# A nanobody against an ankyrin repeat protein

The target is an ankyrin repeat domain-containing protein from the Terrabacteria group, possibly a single domain of it.

Target sequence: MNNKKRYPVLHTEEEIIQRLCFLIINKNTAEFEYRLNQGIDPNIKVEGTPILMIASQFSLIDIEDKRAFEIVQLLLRYGANPLETDLTGKNAIDLLLTESEKEEKQLQSLFPSFIPYQKREILSHVI

Starting nanobody, numbered sequentially along the chain: QVQLQESGGGLVQAGGSLRLSCAASGNPFSRYFMGWYRQAPGKEREFVAAIFRKGQTEYADSVKGRFTISRDNAKNTVYLQMNSLKPEDTAVYYCASLAKFYWGQGTQVTVSS

Computed backbone of the complex, before any changes:
């Protein structure tokens, strides 16, 4: 019996978007990397939001699961531009930056495993 | 101004049902990628269900077969039908515009044994 892993063929941009969002939610890094290797554009937008920003948001929700941030790292490695903006003019760096300690405490109370090391790492490179 | 408003939470006995609603005011409602998350006290917020623009759905394994996400585009409303409720489903349920990063205030669901 052949036990090779198989992934569905995706034919439209909408199918690609739906699948990538699903993989982000489920933190399926193996299939996500496979899709990037097949040439899916790492700068694809979902309703004007760069997929890097969507992955970044989910990495904050699931901050203790390293696979969530690994998807962010995969996107960056394959050429995602962290300066691409959503329709409000914000980018992935802006999403991960907060100037309010109240917001960090609020995030930690809602997500007890929240650790803002991604924020601090990014800030160390912006100056 | 512009917000997502959850309703329909409450106290229900195990085995019962609830239907949550999430209505948007203004223009932040994303029809493309809407979802529900929940958070029990002392736990991380967890994914429950998502609905995509053309009606495709995804569910957390813990709720598959019991919960159904749906949408009414004319009302800018997303629903979560929760059947066969268990005490483990007790949480605050949040509606979210996942592509636009809007979150509701949450609605409490409490399932008693």
């Amino acid at each position: 019996m052949n036990n090779k892993k198989r992934y569905p063929v995706l034919h439209t941009e909408e199918e690609i978007i739906q699948r990538l969002c699903f993989l982000i939610i489920n933190k399926n890094t193996a299939e996500f990397e496979y899709r990037l290797n097949q040439g899916i554009d790492p700068n694809i937008k979902v309703e004007g939001t760069p997929i890097l920003m969507i992955a970044s948001q989910f990495s904050l929700i699931d901050i203790e699961d390293k696979r969530a941030f690994e998807i962010v790292q995969l996107l960056l490695r394959y050429g995602a531009n962290p300066l691409e903006t959503d329709l409000t003019g914000k980018n992935a760096i802006d999403l991960l930056l907060t100037e309010s300690e109240k917001e960090e405490k609020q995030l930690q109370s809602l997500f007890p495993s929240f650790i803002p090391y991604q924020k601090r790492e990014i800030l160390s490179h912006v100056i | 101004q512009v917000q997502l408003q959850e309703s329909g939470g409450g106290l229900v006995q195990a085995g019962g049902s609830l239907r949550l609603s999430c209505a948007a005011s203004g223009n932040p409602f994303s029809r493309y990628f809407m979802g529900w998350y929940r958070q029990a006290p002392g736990k991380e917020r967890e994914f429950v269900a998502a609905i995509f623009r053309k009606g495709q759905t995804e569910y957390a394994d813990s709720v598959k077969g019991r919960f159904t996400i749906s949408r009414d585009n004319a009302k800018n409303t997303v629903y979560l039908q929760m059947n066969s409720l268990k005490p483990e489903d007790t949480a605050v349920y949040y509606c979210a515009s996942l592509a636009k990063f809007y979150w509701g205030q949450g609605t409490q669901v409490t399932v008693s044994s």

Every structure and effect on binding here comes from prediction, so each is presumably a sensible guess, but none has been measured.

## CDR1 and the neighbouring CDR2

What happens if the binder's Ser30 goes to Thr and Tyr32 to Phe, both in CDR1? The modelled interface deteriorates. Ser30 hydrogen-bonds to target Glu47, which Thr30 only grazes. Phe32 keeps the tyrosine's packing against target Ile17, Val46 and Glu47 and adds Glu14. The lost hydrogen bond may be the cost, though the missing tyrosine hydroxyl could also matter.

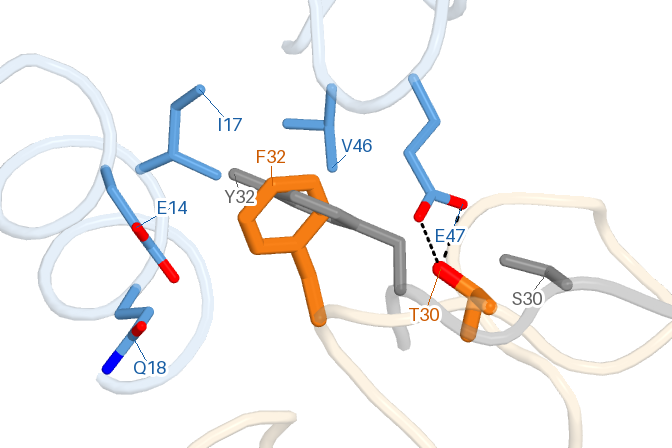
Ser30 to Thr and Tyr32 to Phe, with old side chains gray, new ones orange, and target residues, including Ile17, Val46 and Glu47, blue. Dashes in these pictures mark polar contacts in a single prediction; the description keeps to bonds found in a majority of the models.

How about Ser30 to Tyr and Tyr32 to Arg? This variant comes out far behind the starting design in the prediction. It has no reliable placement on the target, so its contacts cannot be read. Arginine might seem suited to target Glu47, but it replaces a ring that also covers the nonpolar Ile17 and Val46.

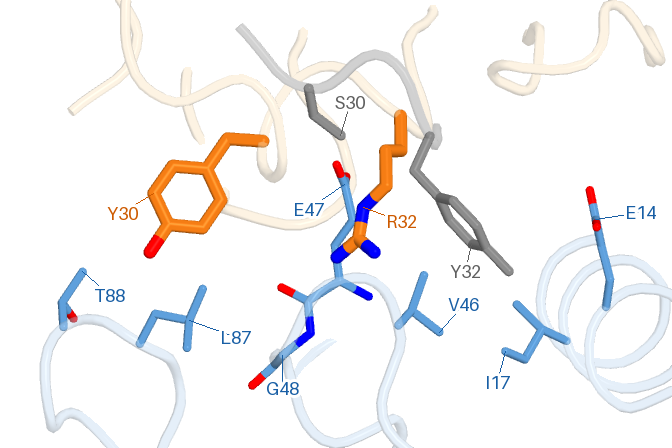
Ser30 to Tyr and Tyr32 to Arg, laid onto the starting pose beside target Ile17, Val46 and Glu47.

Suppose Phe33 goes to Val in CDR1 and Phe52 to Met in CDR2? Predicted affinity is much lower, and the binding position becomes uncertain. Phe33 normally lies against target Cys21, Ile25 and Phe58, and Phe52 against target Gln18. Both replacements are hydrophobic, so ring size and shape may matter beyond greasiness.

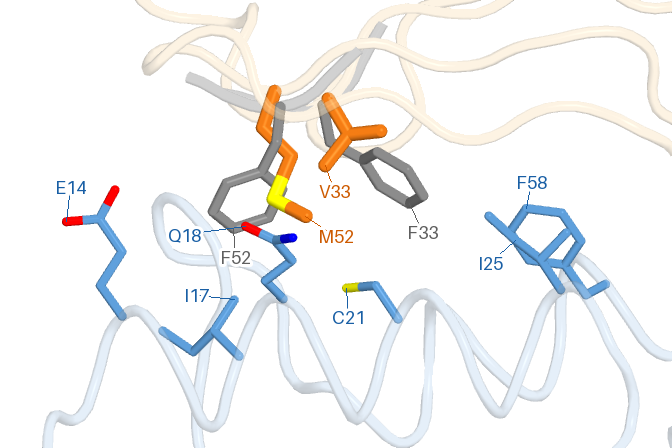
Phe33 to Val and Phe52 to Met, laid onto the starting pose near target Gln18, Cys21, Ile25 and Phe58.

What does Tyr32 to Phe do alongside Phe52 to Asn? The modelled interface deteriorates sharply. Phe32 keeps all the tyrosine's partners, but the small, polar Asn52 only brushes target Gln18 and Phe22, where a ring rested on Gln18. Binder Phe101 also loses target Ile54. Thinner packing is a plausible cause.

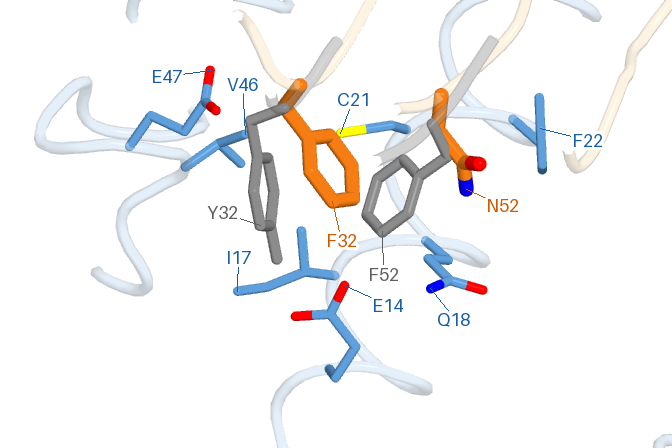
Tyr32 to Phe and Phe52 to Asn, with target Ile17, Gln18, Phe22, Val46 and Glu47.

And tyrosine in two places, Ser30 to Tyr and Phe52 to Tyr? The pair falls far behind in the prediction, without a dependable binding arrangement. A bulky ring replaces the serine that bonds to target Glu47, and the ring beside target Gln18 gains a hydroxyl. Either could be hard to accommodate.

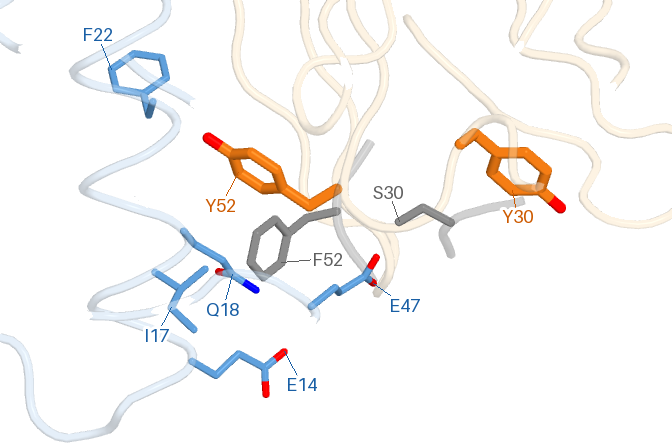
Ser30 to Tyr and Phe52 to Tyr, with target Gln18, Phe22 and Glu47.

What if Phe52 to Tyr comes with Ser30 to Glu instead? Predicted affinity is lower than for the starting design. Tyr52 still packs against target Gln18, but Glu30 finds no lasting partner and binder Tyr32 loses target Ile17. An acid is probably a poor substitute for a hydrogen-bond donor near target Glu47.

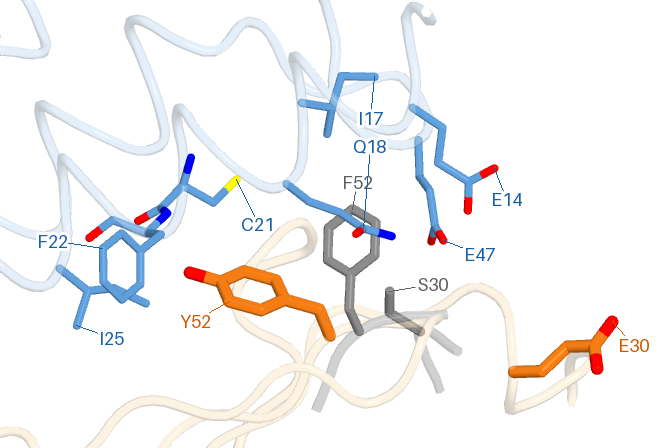
Ser30 to Glu and Phe52 to Tyr, with target Ile17, Gln18 and Glu47.

## CDR3 and the loops around it

How does the binder fare with Tyr32 to Asn and, in CDR3, Phe101 to Lys? It comes out far behind in the prediction, with no trustworthy placement. Phe101 had covered target Thr49, Met53, Ile54, Gln57 and Leu95, a largely nonpolar surface that should suit a charge badly. The ring at 32 goes too, so the blame cannot be divided.

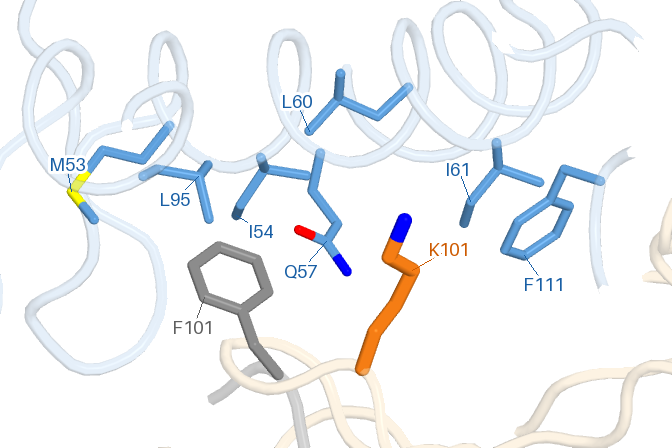
Phe101 to Lys, laid onto the starting pose among target Met53, Ile54, Gln57 and Leu95.

What about Ser30 to Phe with Glu58 to Leu in CDR2? Again predicted affinity is much lower, and the binder's position is unresolved. Leucine looks reasonable beside target Phe22, which binder Glu58 touches, but it cannot replace the acid's polar chemistry. Every variant with a ring at 30 has fared this badly, always with a second mutation.

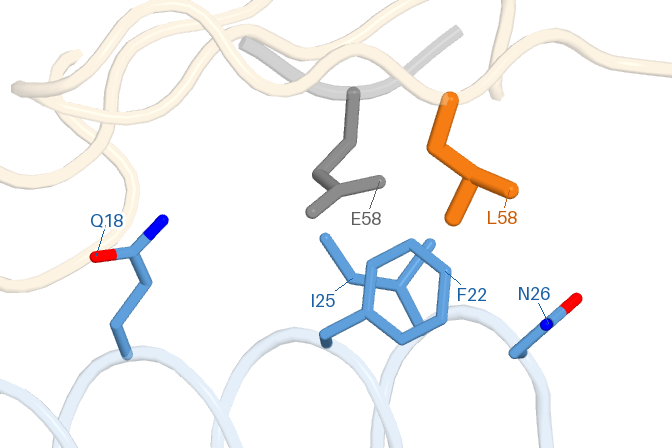
Glu58 to Leu, with target Phe22, Ile25 and Asn26.

Now what of Phe29 to Ser in CDR1 and Ala99 to Leu in CDR3? The modelled interface improves, and this becomes the best design so far. Phe29 had no stable contact, whereas Ser29 touches target Glu47. Leu99 keeps alanine's contact with target Val46 and adds Glu47 and Ile54, plausibly filling space that a methyl group leaves empty. Its backbone hydrogen bond moves from target Thr49 to Gln57.

The change spreads. Binder Arg53 gains a salt bridge to target Glu47, binder Lys100 gains one to target Asp86, and the backbone of Phe101 bonds to target Gln57. These gains apparently outweigh losses such as Ser30's hydrogen bond and Tyr32's contact with target Ile17.

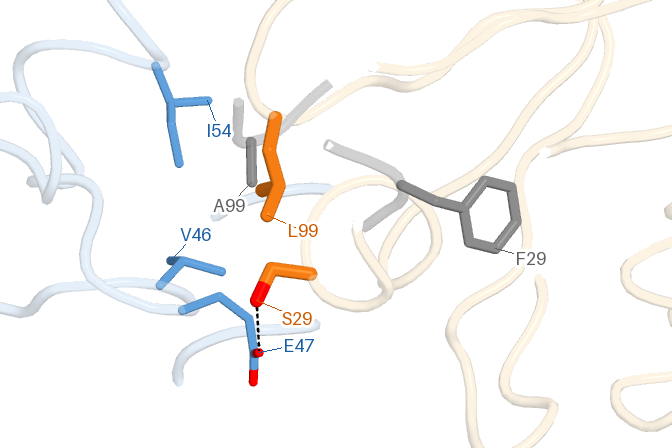
Phe29 to Ser and Ala99 to Leu, with target Val46, Glu47 and Ile54.

Building on that design, what do Glu58 to Asp and Phe101 to Leu bring? Predicted affinity is higher, and both mutations are carried forward. Asp58, like the glutamate by this stage, packs on target Phe22 and hydrogen-bonds to Asn26. Leu101 meets the same target Gln57, Phe58 and Ile61 as the ring it replaces, though the backbone bond to Gln57 is not seen here. Smaller side chains may fit more comfortably, but the contacts do not explain the gain.

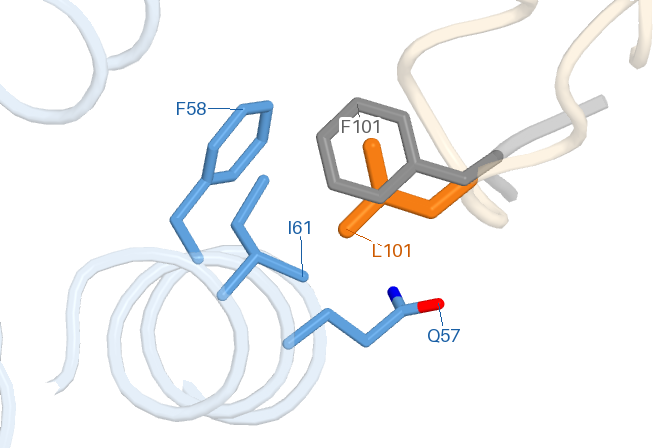
Phe101 to Leu, with target Gln57, Phe58 and Ile61.

What follows from Phe52 to Leu and Leu101 to His? The modelled interface deteriorates badly against the best design so far. Phe52 now spans target Gln18, Cys21 and Phe22, and leucine misses Cys21. His101 hydrogen-bonds to target Gln57 and touches Leu95 but leaves Phe58 and Ile61, while binder Leu99 loses its own bond to Gln57. One new polar contact seems poor payment for that hydrophobic packing.

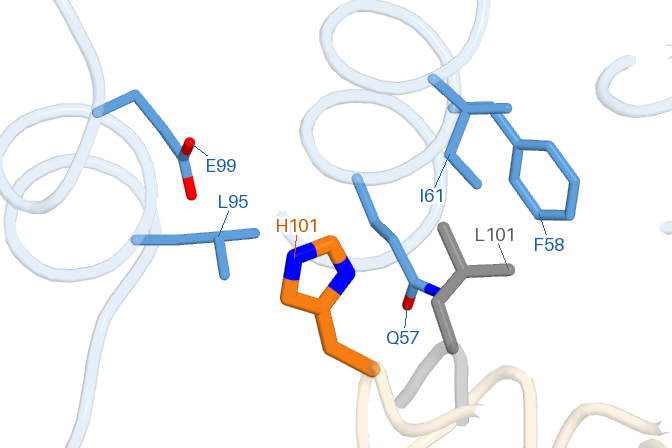
Leu101 to His, with target Gln57, Phe58, Ile61 and Leu95.

And Leu101 to His paired with Ser29 to Arg? This too lands far behind in the prediction, now without a credible binding position. Ser29 only skims target Glu47, and the nearby acid does not make this arginine variant work. Histidine at 101 is common to both setbacks, which makes it suspect without isolating it.

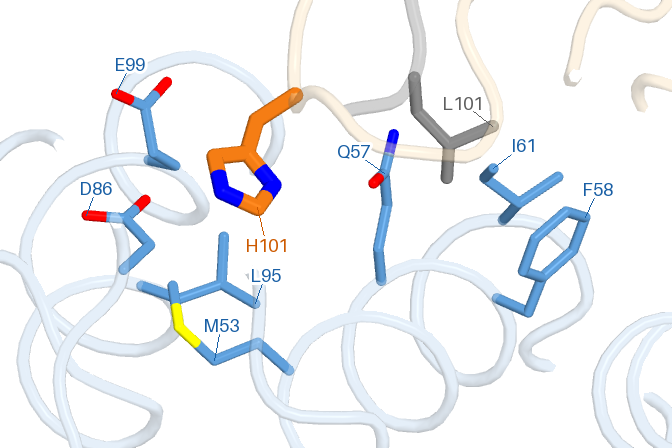
Leu101 to His, with target Gln57, Phe58, Ile61 and Glu99.

What if Leu101 returns to Phe while Tyr32 goes to Phe? Predicted affinity is much lower. Phe32 still touches target Val46 and Glu47, and Phe101 still touches Gln57, Phe58 and Ile61. Binder Gln56 loses its hydrogen bond to target Gln18, but the contacts hardly account for so large a drop. All the Phe32 variants trail, hinting that the tyrosine hydroxyl is useful.

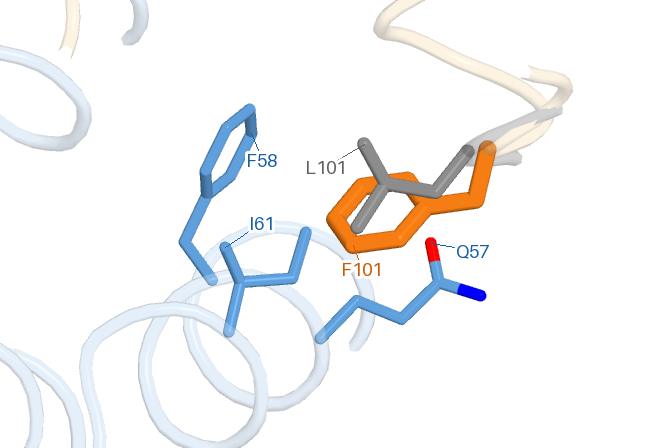
Leu101 to Phe, with target Gln57, Phe58 and Ile61.

## CDR2 and the target's first helix

How do Tyr32 to His and Phe52 to Tyr fare together? They come out far behind in the prediction, and no convincing complex emerges. Both positions stay aromatic, yet histidine offers less surface to target Val46, and tyrosine brings a hydroxyl toward target Cys21 and Phe22. Having a ring is apparently not enough.

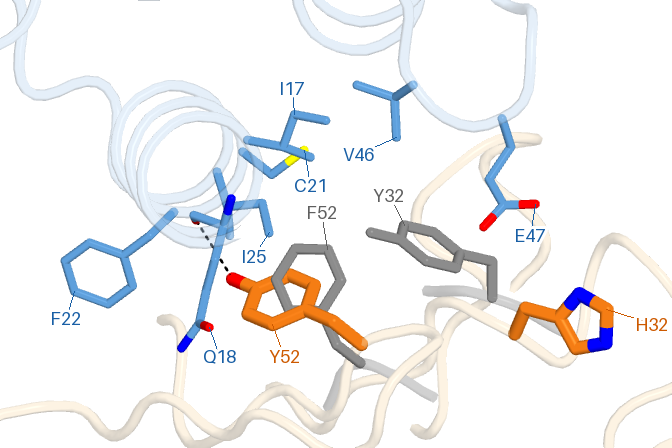
Tyr32 to His and Phe52 to Tyr, with target Gln18, Cys21, Phe22, Val46 and Glu47.

What happens with Lys54 to Asn and Gln56 to Val, both in CDR2? The modelled interface improves, giving a new best design so far. Lys54's salt bridge to target Glu14 gives way to hydrogen bonds from Asn54 to both Glu14 and Gln18. Val56 cannot keep glutamine's hydrogen bond to target Gln18, but it packs against Gln18 and Phe22.

The two may divide the work, with asparagine serving the polar groups and valine covering the aromatic ring. The gain comes even though binder Glu44 now sits near the like charge of target Asp62.

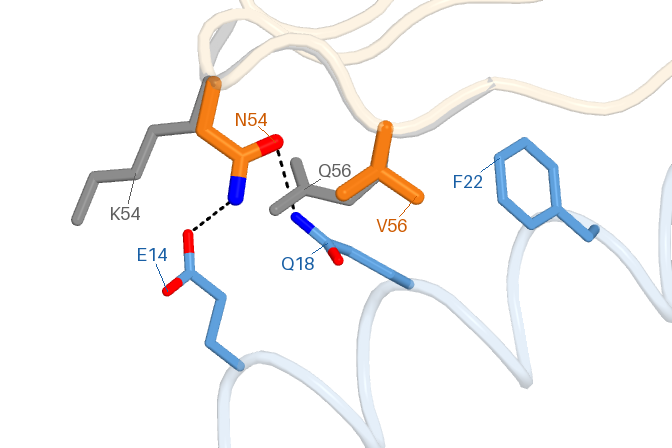
Lys54 to Asn and Gln56 to Val, with target Glu14, Gln18 and Phe22.

What about two more asparagines, Asp58 to Asn and Leu101 to Asn? Predicted affinity is lower. Asn58 preserves the contacts with target Phe22 and Asn26. Asn101, however, loses target Phe58 and scarcely reaches Gln57 and Ile61, and the backbone bonds from 99 and 101 to Gln57 disappear. Position 101 looks the likelier cause, since asparagine is close to leucine in size but polar.

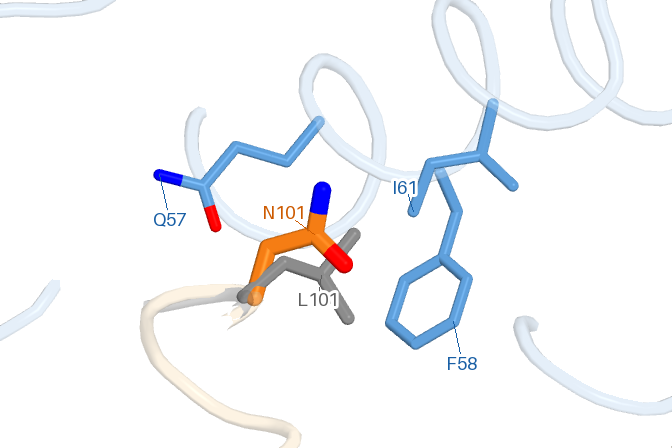
Leu101 to Asn, with target Gln57, Phe58 and Ile61.

What is the effect of Tyr59 to Trp in CDR2 and Lys100 to Arg in CDR3? The prediction is essentially level, and neither mutation is kept. Tyr59 barely reaches target Asn26, and Trp59 has no lasting contact. Arg100 keeps lysine's salt bridge to target Asp86, suggesting that either positive side chain serves.

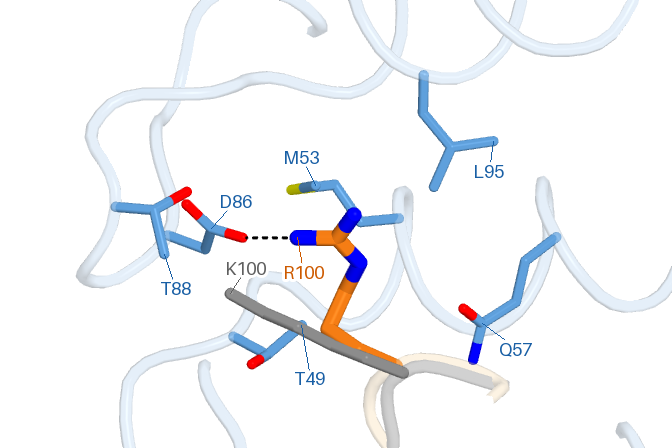
Lys100 to Arg, with target Asp86 and Thr88.

And if Arg53 goes to Asn and Asn54 to Tyr? The variant drops far behind in the prediction, and its placement is too uncertain to interpret. It removes the charge that pairs with target Glu47 and the compact amide that bonds to target Glu14 and Gln18. Either loss could loosen CDR2.

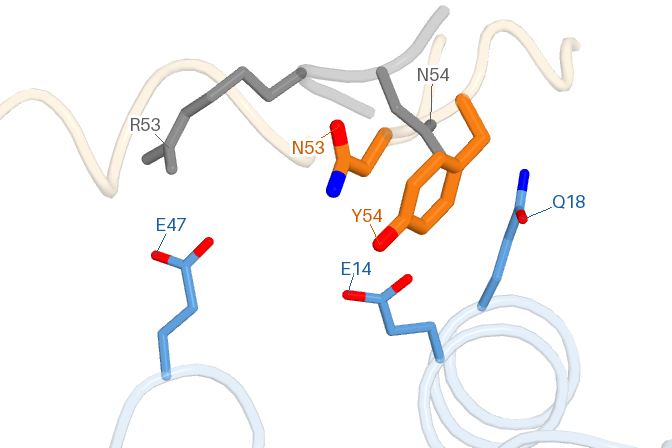
Arg53 to Asn and Asn54 to Tyr, with target Glu14, Gln18 and Glu47.

What comes of Tyr32 to Leu with Val56 to Arg? The modelled interface deteriorates greatly. Leu32 keeps target Glu47 but loses Val46, and Arg56 keeps target Gln18 but loses Phe22. Binder Phe52 also slips off Phe22, and Leu99 off Glu47. Each substitution gives up a nonpolar partner, which probably contributes to the decline.

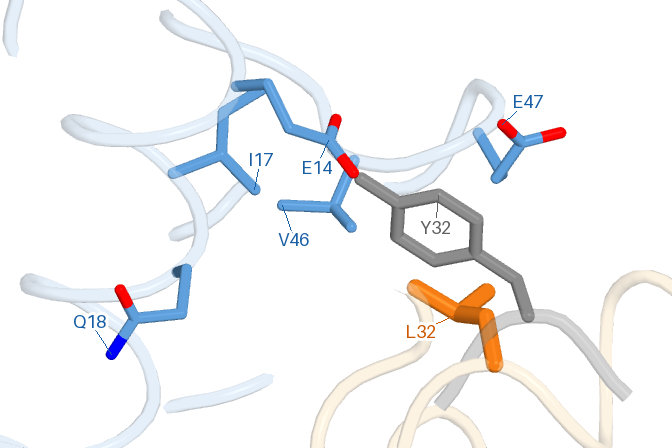
Tyr32 to Leu, with target Ile17, Val46 and Glu47.

## What this target wants from a binder

The best design overall carries Phe29 to Ser, Lys54 to Asn, Gln56 to Val, Glu58 to Asp, Ala99 to Leu and Phe101 to Leu. It comes out far ahead of the start in the prediction, with a confidently modelled interface.

Final sequence: QVQLQESGGGLVQAGGSLRLSCAASGNPSSRYFMGWYRQAPGKEREFVAAIFRNGVTDYADSVKGRFTISRDNAKNTVYLQMNSLKPEDTAVYYCASLLKLYWGQGTQVTVSS

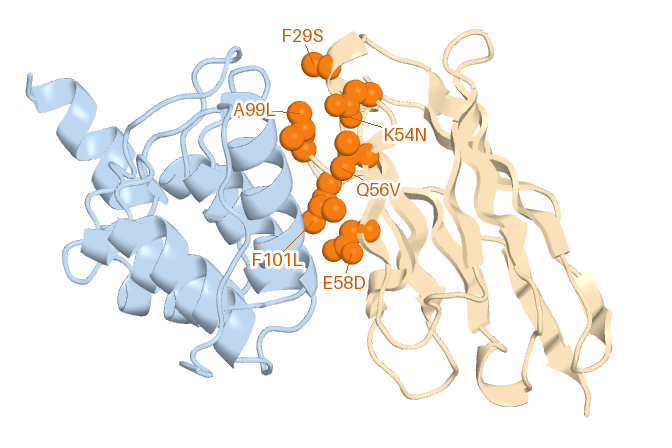
The whole final complex, with the target pale blue, the binder pale orange and side chains that differ from the start as orange spheres.

Because mutations came in pairs, preferences at single positions are inferences. The predictions favor hydrophobic cover for the target's helices: binder Phe33, Phe52 and Val56 over the surface around target Cys21, Phe22 and Ile25, and Leu99 and Leu101 against target Ile54, Phe58 and Ile61. Framework residues Tyr37, Phe47 and Trp103 add to this packing, though none was varied. Tyrosine is favored at 32, against target Val46 and Glu47.

Around that core, the predictions favor matched polar partners: binder Arg53 for target Glu47, Asn54 for target Glu14 and Gln18, Asp58 for target Asn26, and lysine or arginine at 100 for target Asp86. The CDR3 backbone bonds to target Gln57, and a small serine suits position 29.

They argue against polar or charged side chains at 101, rings or an acid at 30, and replacing Tyr32 or Phe52, even with close relatives. Above all, they disfavor giving up nonpolar packing for a possible extra charge or hydrogen bond.